Scientist: The target is phage major tail protein 2 from Planctomycetota.

Target sequence: MSGNPVIGKDCVLASFPISGWASPVYSTVENAKNVSQPGVTKNMISLMARSSGGWDLKGAGFKSMDLQFGYLYETEDTVLAMLRDSYVNDTIIGFAVLDGPSDGVHPEGTDAGDAYDVEGWKFAGMVSEFPTGEELEEGKTYDIKVDAARYKLSGTLLLPTWVTIAGTVDAGE

Starting nanobody, numbered sequentially along its chain: QVQLVESGGGLVQAGGSLRLSCAASGSSLSENLVGWYRQAPGKQRELVAAILFDGNIYYADSVKGRFTLSRDNAKNTVYLQMNSLKPEDTAVYYCNVGSLKNYWGQGTQVTVSS

Predicted starting complex, target first:
């Protein structure tokens, strides 16, 4: 393998209105930097008993998901306003972290056999860390954290879901 | 192909009103973050108002209480009602649909004379 770092193949972060969960229209978060698949952690529960022979033997607990990314500040924009609103007002946003273009359309000139189906996590998210109390400076990247949040849409609890978007090639129109 | 058509700009005296329109084709405004920006000569483009996914509307502090943003989904059009205009509101106004970088309207000039 070459020594090329994987960082240059960051995922694409997309957002969508949570009401469109079933068939999202993804909007790329263009100023997001250093996006990777969200962290998924299973909390293990200690099942301590005298019969465990002094070992802390574990059982399964709850799963959690979080996403951290840098946001390149150029000026106040609709995406940054959306992220701030989620932090301040606890608004639930649909997020997707995708390994390719958010509409599945690969660049013009891509061979059909290389137009892979785009995959990644979709989840109901709430911004849990946002740069507050400071003046934002043009050209700087600020850390934003999103946690998978509890949300019901029409009575159904939305869970983090692996999605696939059919890959096609841009016809150049 | 996304096209944005801004209209409603013009010359008005301080204290007056204007209503800007942004009509879109090729993309549904109801499924996008939609906002108005303005750029005065020699200044950076700034966000004036935006309709967010939860239906909340962001307003810049400089226009809060004077400007009202609304959307008519049937006409795929967003309106910016600008009341109590000040000379400081003089700028080219742009609407944006979807991502920041790709789908700007042509802009409409608003000039507020004292």
């Amino acid at each position: 393998m070459s020594g090329n770092p994987v960082i240059g193949k960051d995922c694409v972060l997309a957002s969508f209105p949570i009401s469109g969960w079933a068939s999202p229209v993804y909007s790329t978060v263009e100023n997001a930097k250093n996006v990777s698949q969200p962290g998924v952690t299973k909390n293990m529960i200690s099942l301590m008993a005298r019969s465990s022979g002094g070992w802390d033997l574990k059982g399964a607990g709850f799963k959690s998901m979080d996403l951290q990314f840098g946001y390149l500040y150029e000026t106040e924009d609709t995406v940054l306003a959306m992220l701030r609103d989620s932090y301040v007002n606890d608004t639930i946003i649909g997020f997707a972290v995708l390994d390719g273009p958010s509409d599945g359309v690969h660049p013009e000139g891509t061979d059909a056999g290389d137009a892979y189906d785009v995959e990644g996590w979709k989840f109901a998210g709430m911004v849990s860390e946002f740069p507050t109390g400071e003046e934002l400076e043009e050209g700087k990247t600020y850390d934003i954290k999103v946690d998978a949040a509890r949300y019901k849409l029409s009575g159904t609890l939305l869970l983090p879901t692996w999605v696939t978007i059919a890959g096609t090639v841009d016809a150049g129109e | 192909q996304v096209q944005l058509v801004e209209s409603g700009g013009g010359l008005v005296q301080a204290g007056g009103s204007l209503r800007l329109s942004c009509a879109a084709s090729g993309s549904s405004l109801s499924e996008n973050l939609v906002g108005w920006y303005r750029q005065a000569p020699g200044k950076q483009r700034e966000l004036v108002a935006a309709i967010l996914f939860d239906g909340n509307i962001y307003y810049a502090d400089s226009v809060k209480g004077r400007f009202t943003l609304s959307r008519d989904n049937a006409k795929n059009t967003v309106y910016l009602q600008m009341n109590s205009l000040k000379p400081e509101d003089t700028a080219v106004y742009y609407c944006n649909v979807g991502s920041l970088k790709n789908y700007w309207g042509q802009g409409t000039q608003v000039t507020v004379s004292s």

Colleague: All structures and binding effects here are computed, not measured, and may be mistaken.

Scientist: Does predicted binding go down after S99→L in the binder's CDR3?

Colleague: Yes, sharply, so the starting design remains the reference. S99 only grazes target T28 and E30. Leucine finds no stable contact, and binder F53 loses its packing against target S15. The larger side chain may disturb how the loop sits.

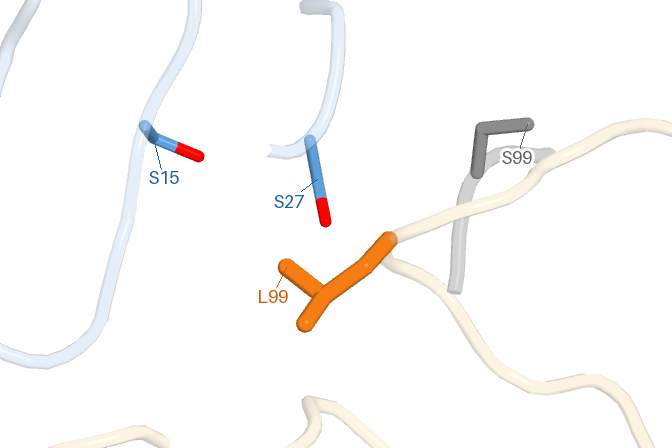
S99→L near target S15 and S27, with the old binder laid onto the new pose, the old side chain gray, the new orange and target residues blue. Here and below, any dashes link polar atoms that lie close in one sampled model; the text counts only contacts that most of the models share.

Scientist: I can only afford mutations that improve binding. Does L52→F in CDR2 qualify?

Colleague: It qualifies: predicted binding rises, and this becomes the reference. Both side chains lie against A81, M82 and D85 on a target helix, which the broader ring probably covers more fully. Elsewhere, binder S99 gains a hydrogen bond to the backbone of target T28, while binder D54 loses its hydrogen bond and packing with target T91.

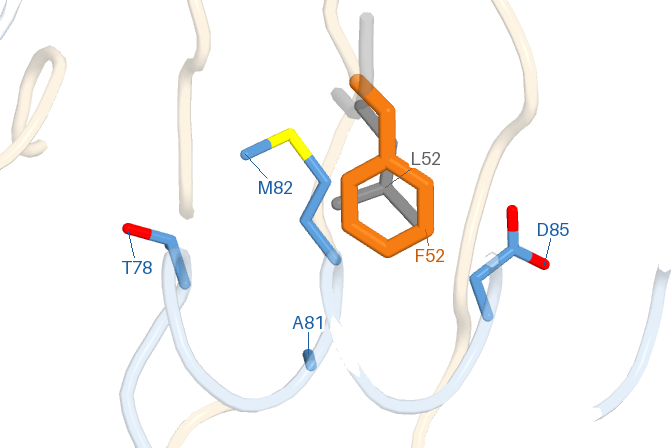
L52→F with target T78, A81, M82 and D85.

Scientist: Is F53→Y, next door, predicted to improve on the reference?

Colleague: Yes, it is a predicted improvement and is carried forward. Tyrosine keeps phenylalanine's packing against target S15, F16, P17, M82 and I93, and adds a hydrogen bond to S15. A ring with a hydroxyl seems to suit this largely hydrophobic patch with its polar edge.

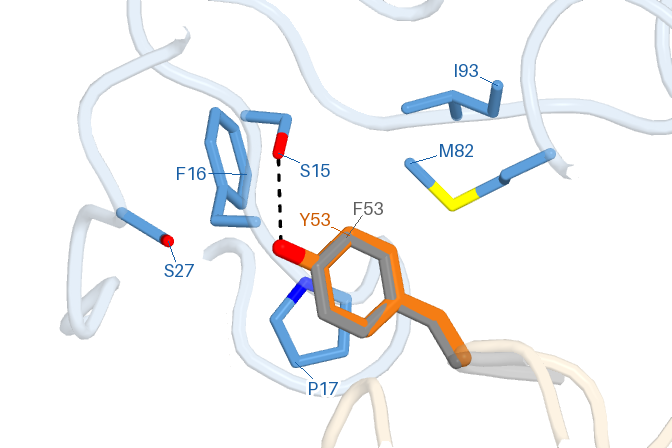
F53→Y with target S15, F16, P17, M82 and I93.

Scientist: Does binding fall with N56→L in CDR2?

Colleague: Yes, it is predicted to fall, so asparagine stays. N56 donates a hydrogen bond to target D85, which leucine cannot do; it rests against target T91 instead. Binder E31 also loses its hydrogen bond to target S19, and binder Y37 shifts its packing from target D77 and T78 to E76. New packing elsewhere apparently fails to compensate.

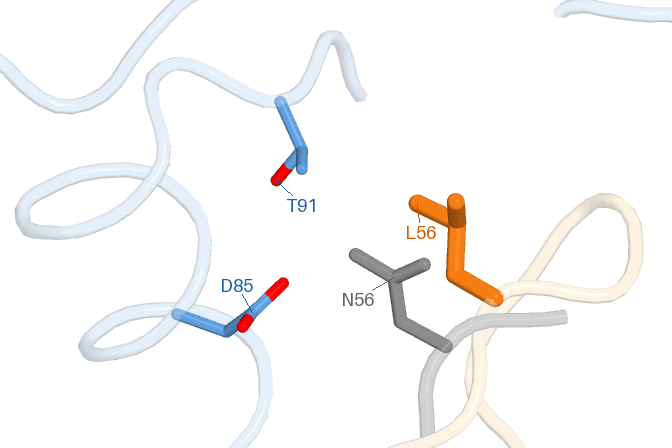
N56→L with target D85 and T91.

Scientist: Do K101→R and N102→S together in CDR3 qualify as a gain?

Colleague: They don't; computed binding is flat, and the reference stands. Like lysine, arginine lies against target E30, hydrogen-bonds to N31 and forms a salt bridge with E74, so either positive side chain seems to serve. Neither residue at binder position 102 holds a contact with the target.

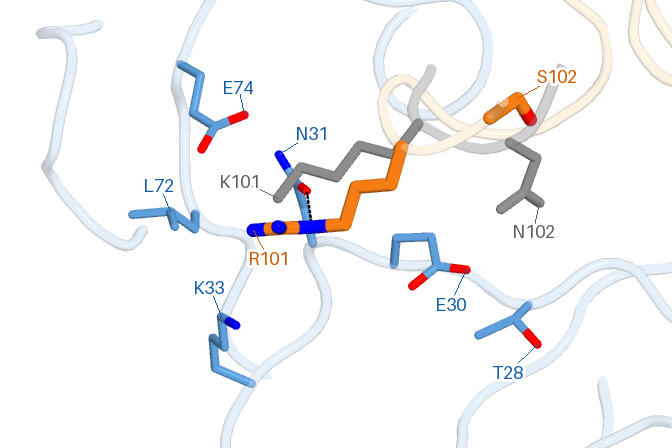
K101→R and N102→S with target E30, N31 and E74.

Scientist: Is D54→S in CDR2, combined with S99→G in CDR3, an improvement?

Colleague: Yes, predicted binding improves, and both enter the reference. Binder D54 sits near the similarly negative target D85; serine removes that likely repulsion and nestles against target T91. Binder S99 packs against target E30, whereas glycine only brushes E30, T78 and V79. Binder L100 gains packing with target S27 and T28, as does binder N56 with D85, though binder G98 loses a backbone hydrogen bond to T78. Glycine may let the loop settle, but neither mutation can be credited alone.

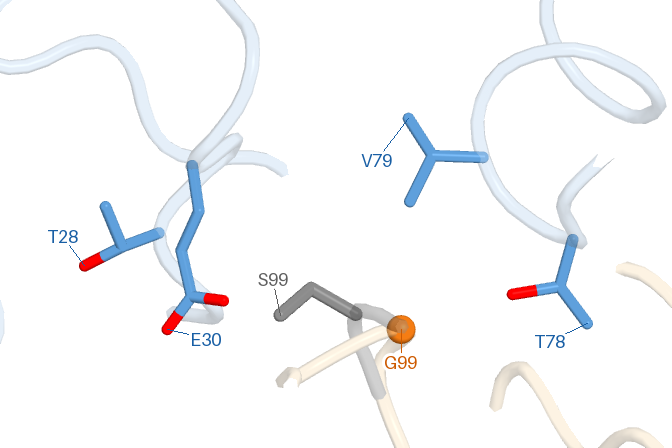
S99→G with target T28, E30, T78 and V79.

Scientist: After Y58→F in CDR2, does binding go down?

Colleague: No, it stays level in the prediction, and tyrosine is kept. Y58 skims target E76 and phenylalanine skims target A81, so the hydroxyl appears to contribute little.

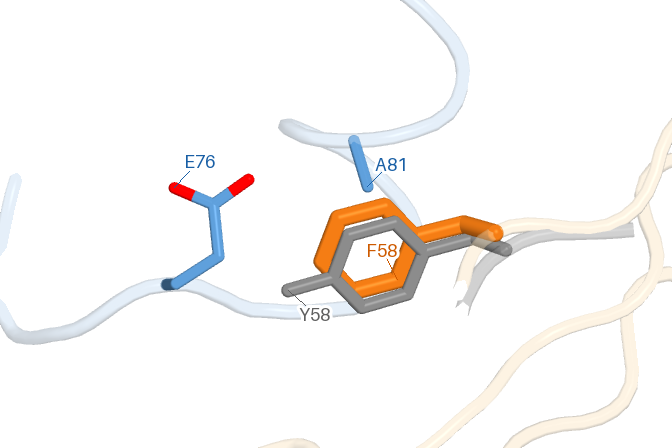
Y58→F with target E76 and A81.

Scientist: If only stronger binding counts, does L33→F in CDR1 with L100→F in CDR3 make the cut?

Colleague: It doesn't; predicted binding drops steeply, and both leucines stay. In the reference, L33 sits against target T78, V79 and M82, and L100 against target S27, T28 and E30. The variant cannot be placed reliably, so its contacts are unknown. One or both rings may be too bulky.

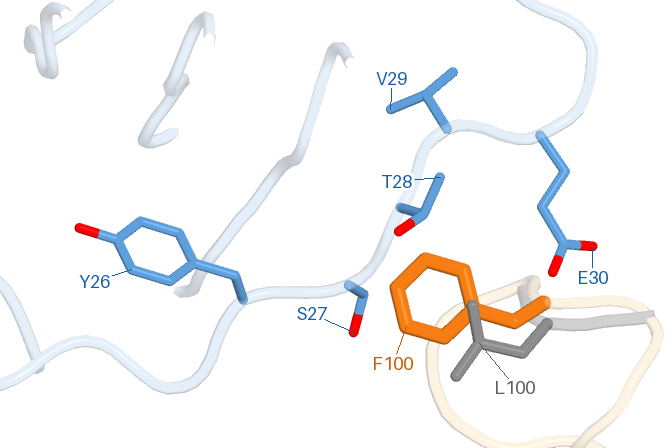
L100→F, with the variant laid onto the earlier design's pose, near target S27, T28 and E30.

Scientist: Would Y53→P in CDR2 improve on the reference?

Colleague: No, it is predicted to be a large step backward and is dropped. No dependable binding arrangement emerges. Proline lacks both the aromatic ring that covers the target patch around F16 and M82 and the hydroxyl available to target S15. It may also distort the loop's backbone.

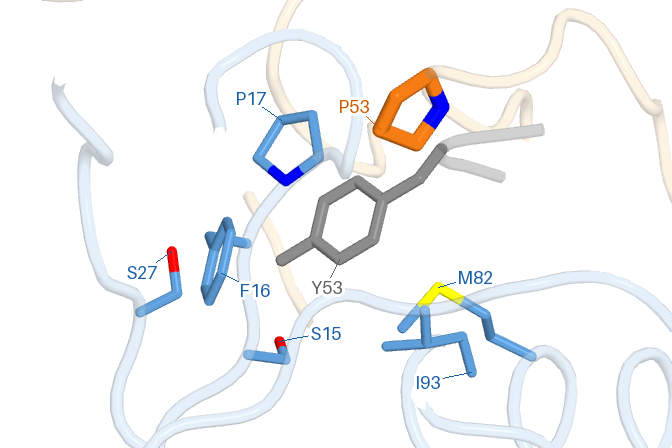
Y53→P, with the variant laid onto the earlier design's pose, near target S15, F16, P17, M82 and I93.

Scientist: Does Y58→P in CDR2 lower binding?

Colleague: Yes, modelled binding goes down, so the reference is unchanged. Tyrosine's faint touch on target E76 gives way to no lasting contact. That small loss hardly explains the result; proline may instead strain the local backbone.

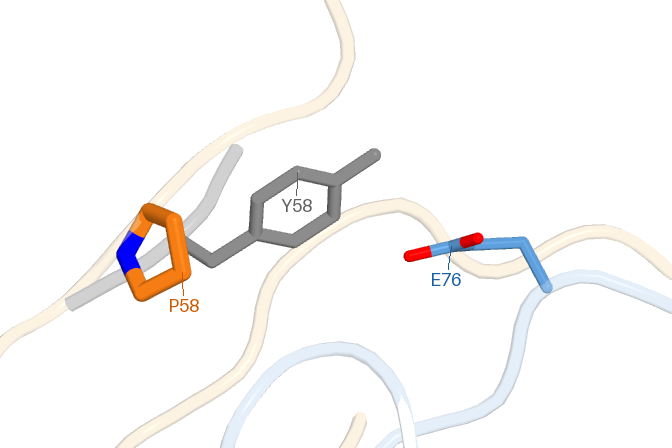
Y58→P with target E76.

Scientist: Does K101→R on its own qualify as a gain?

Colleague: It doesn't; expected binding is flat, and lysine stays. Both residues pack against target E30, make a backbone hydrogen bond with it and hydrogen-bond to target N31. The salt bridge moves from target E74 to E30, apparently an even trade.

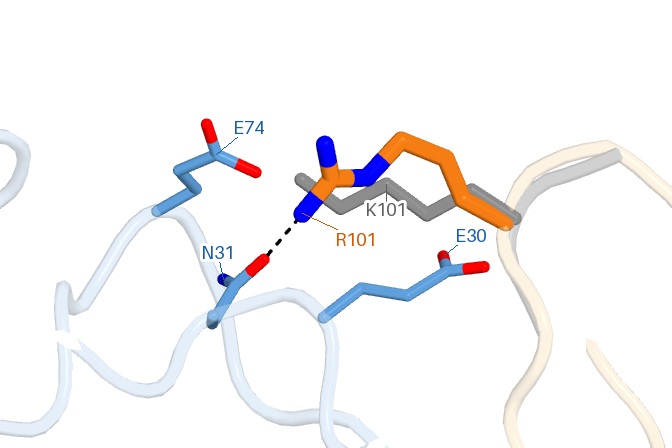
K101→R with target E30, N31 and E74.

Scientist: Is N96→D in CDR3 better than the reference?

Colleague: No, the two are predicted to be roughly equal, so it is not adopted. Asparagine only just reaches target T78, while aspartate hydrogen-bonds to it. The cost of drawing a charge away from water may cancel that gain.

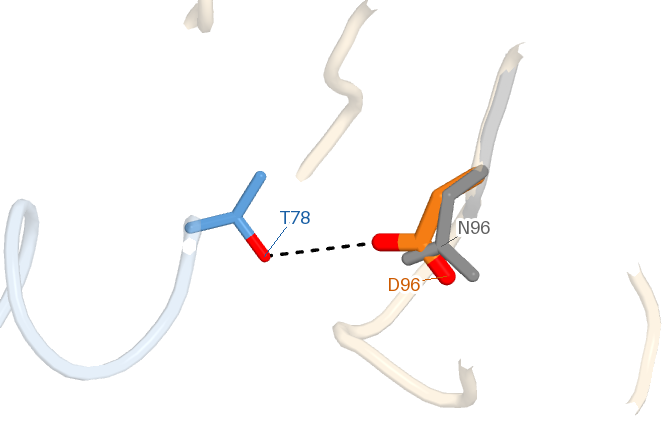
N96→D with target T78.

Scientist: With L33→Q in CDR1 and N96→I in CDR3, does binding decline?

Colleague: Yes, predicted binding declines greatly, and neither is kept. Glutamine replaces leucine's packing against target T78, V79 and M82 with a hydrogen bond to the T78 backbone. Isoleucine, like asparagine, scarcely meets T78. The binder shifts, gaining contacts that include a salt bridge from its R45 to target E76, but its E31 and Y37 lose their hydrogen bonds to target S19 and T78. Lost hydrophobic packing is a plausible cause, though the two mutations are not separated.

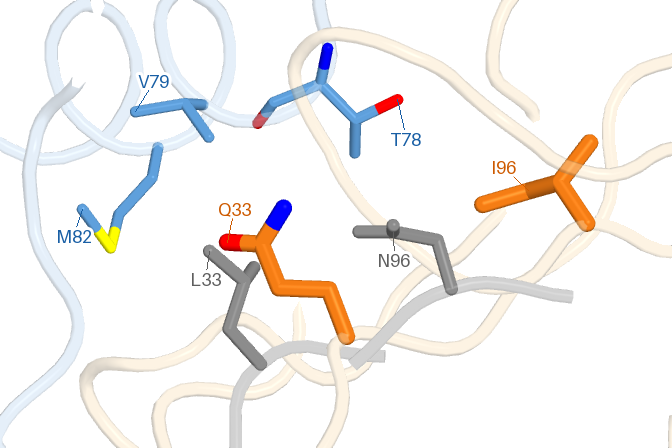
L33→Q and N96→I with target T78, V79 and M82.

Scientist: Do F52→W and Y53→L in CDR2 earn a place by improving binding?

Colleague: They don't; computed binding is much weaker. Tryptophan retains the packing against target A81, M82 and D85 and adds a hydrogen bond to D85. Leucine keeps tyrosine's packing partners and gains a backbone hydrogen bond with target I18, but loses the bond to S15. The binder also moves, and its E31, Y37 and L47 lose contacts with target S19, D77 and E76, respectively. The altered shapes may satisfy their neighbours at the expense of the overall fit.

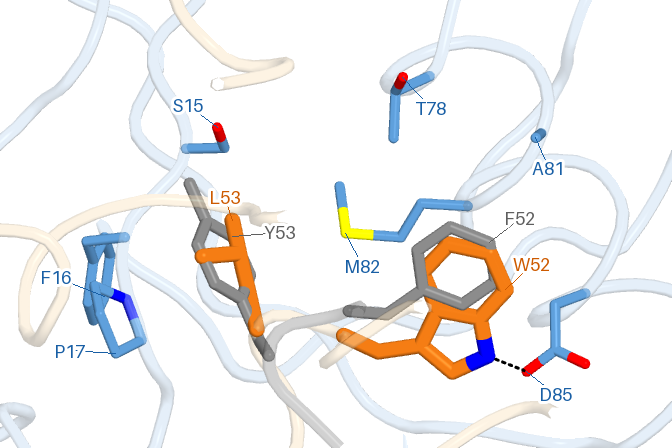
F52→W and Y53→L with target S15, F16, P17, A81, M82 and D85.

Scientist: Is Y53→R in CDR2 with L100→A in CDR3 an improvement?

Colleague: No, the prediction is a major step backward, and the reference holds. The variant's placement is too uncertain to assign contacts. Arginine would bring a charge to the mostly hydrophobic target patch of F16, P17, M82 and I93, and alanine has less reach than leucine toward target S27, T28 and E30. Either could be responsible.

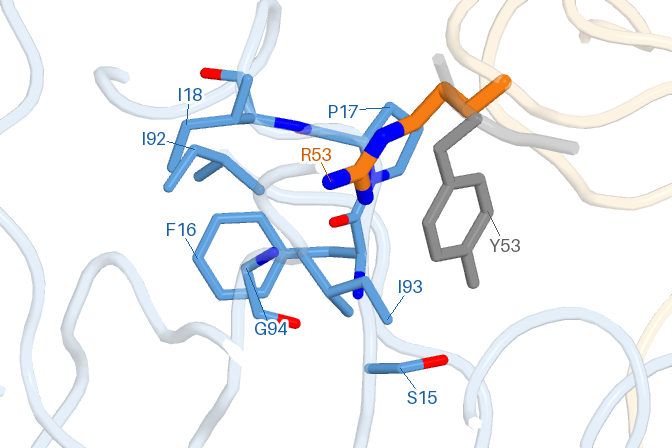
Y53→R, with the variant laid onto the earlier design's pose, near target S15, F16, P17 and I93.

Scientist: Does binding go down after N56→L in CDR2 plus G98→M in CDR3?

Colleague: Yes, it is predicted to fall a long way, and the pair is discarded. In the reference, binder N56 packs against and hydrogen-bonds to target D85, while binder G98 lightly touches target S27 and V79. The variant has no trustworthy pose. N56→L alone is unfavorable in an earlier design, and methionine may add crowding where glycine needs little room.

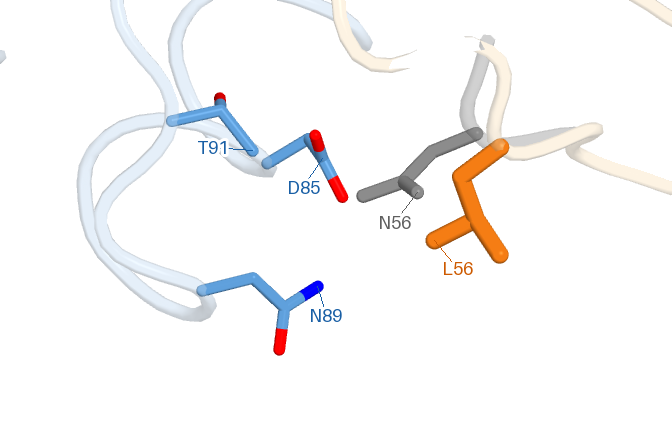
N56→L, with the variant laid onto the earlier design's pose, near target D85, N89 and T91.

Scientist: Which design is best overall?

Colleague: The one carrying L52→F, F53→Y, D54→S and S99→G. It is predicted to bind far better than the start, with a confidently modelled interface.

Final sequence: QVQLVESGGGLVQAGGSLRLSCAASGSSLSENLVGWYRQAPGKQRELVAAIFYSGNIYYADSVKGRFTLSRDNAKNTVYLQMNSLKPEDTAVYYCNVGGLKNYWGQGTQVTVSS

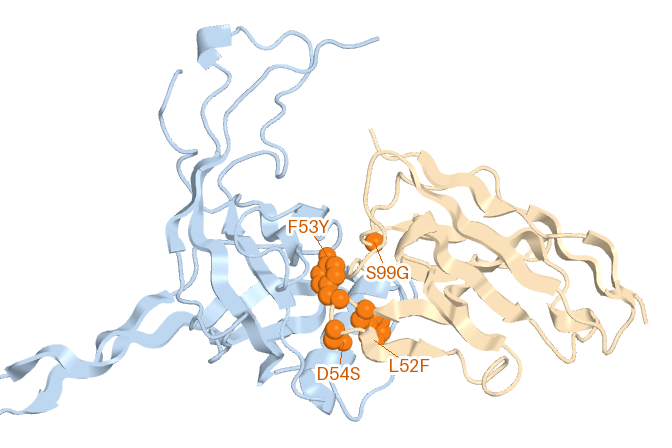
The whole final complex, with the target pale blue, the binder pale orange and side chains that differ from the start as orange spheres.

Scientist: What does this target want from a binder?

Colleague: The predictions favor hydrophobic cover for the target helix from T78 to D85, supplied by binder L33 and F52 and supported by framework Y37 and L47 around target D77 and T78. At binder position 53 they favor tyrosine, which covers the neighbouring hydrophobic patch and hydrogen-bonds to target S15.

Around that core, they favor partners suited to the target's acidic residues: binder N56 donating a hydrogen bond to D85, and lysine or arginine at 101 near E30 and E74. Neutral serine at 54 and glycine at 99 are favored as a pair, with binder L100 lying against target S27, T28 and E30.

They argue against leucine at binder position 56 or 99, proline at 53 or 58, and the paired mutations that change the size or polarity of L33, F52, Y53 or L100. An extra hydrogen bond is not enough by itself; the predictions favor it where the surrounding packing and the binder's pose are preserved, as with Y53.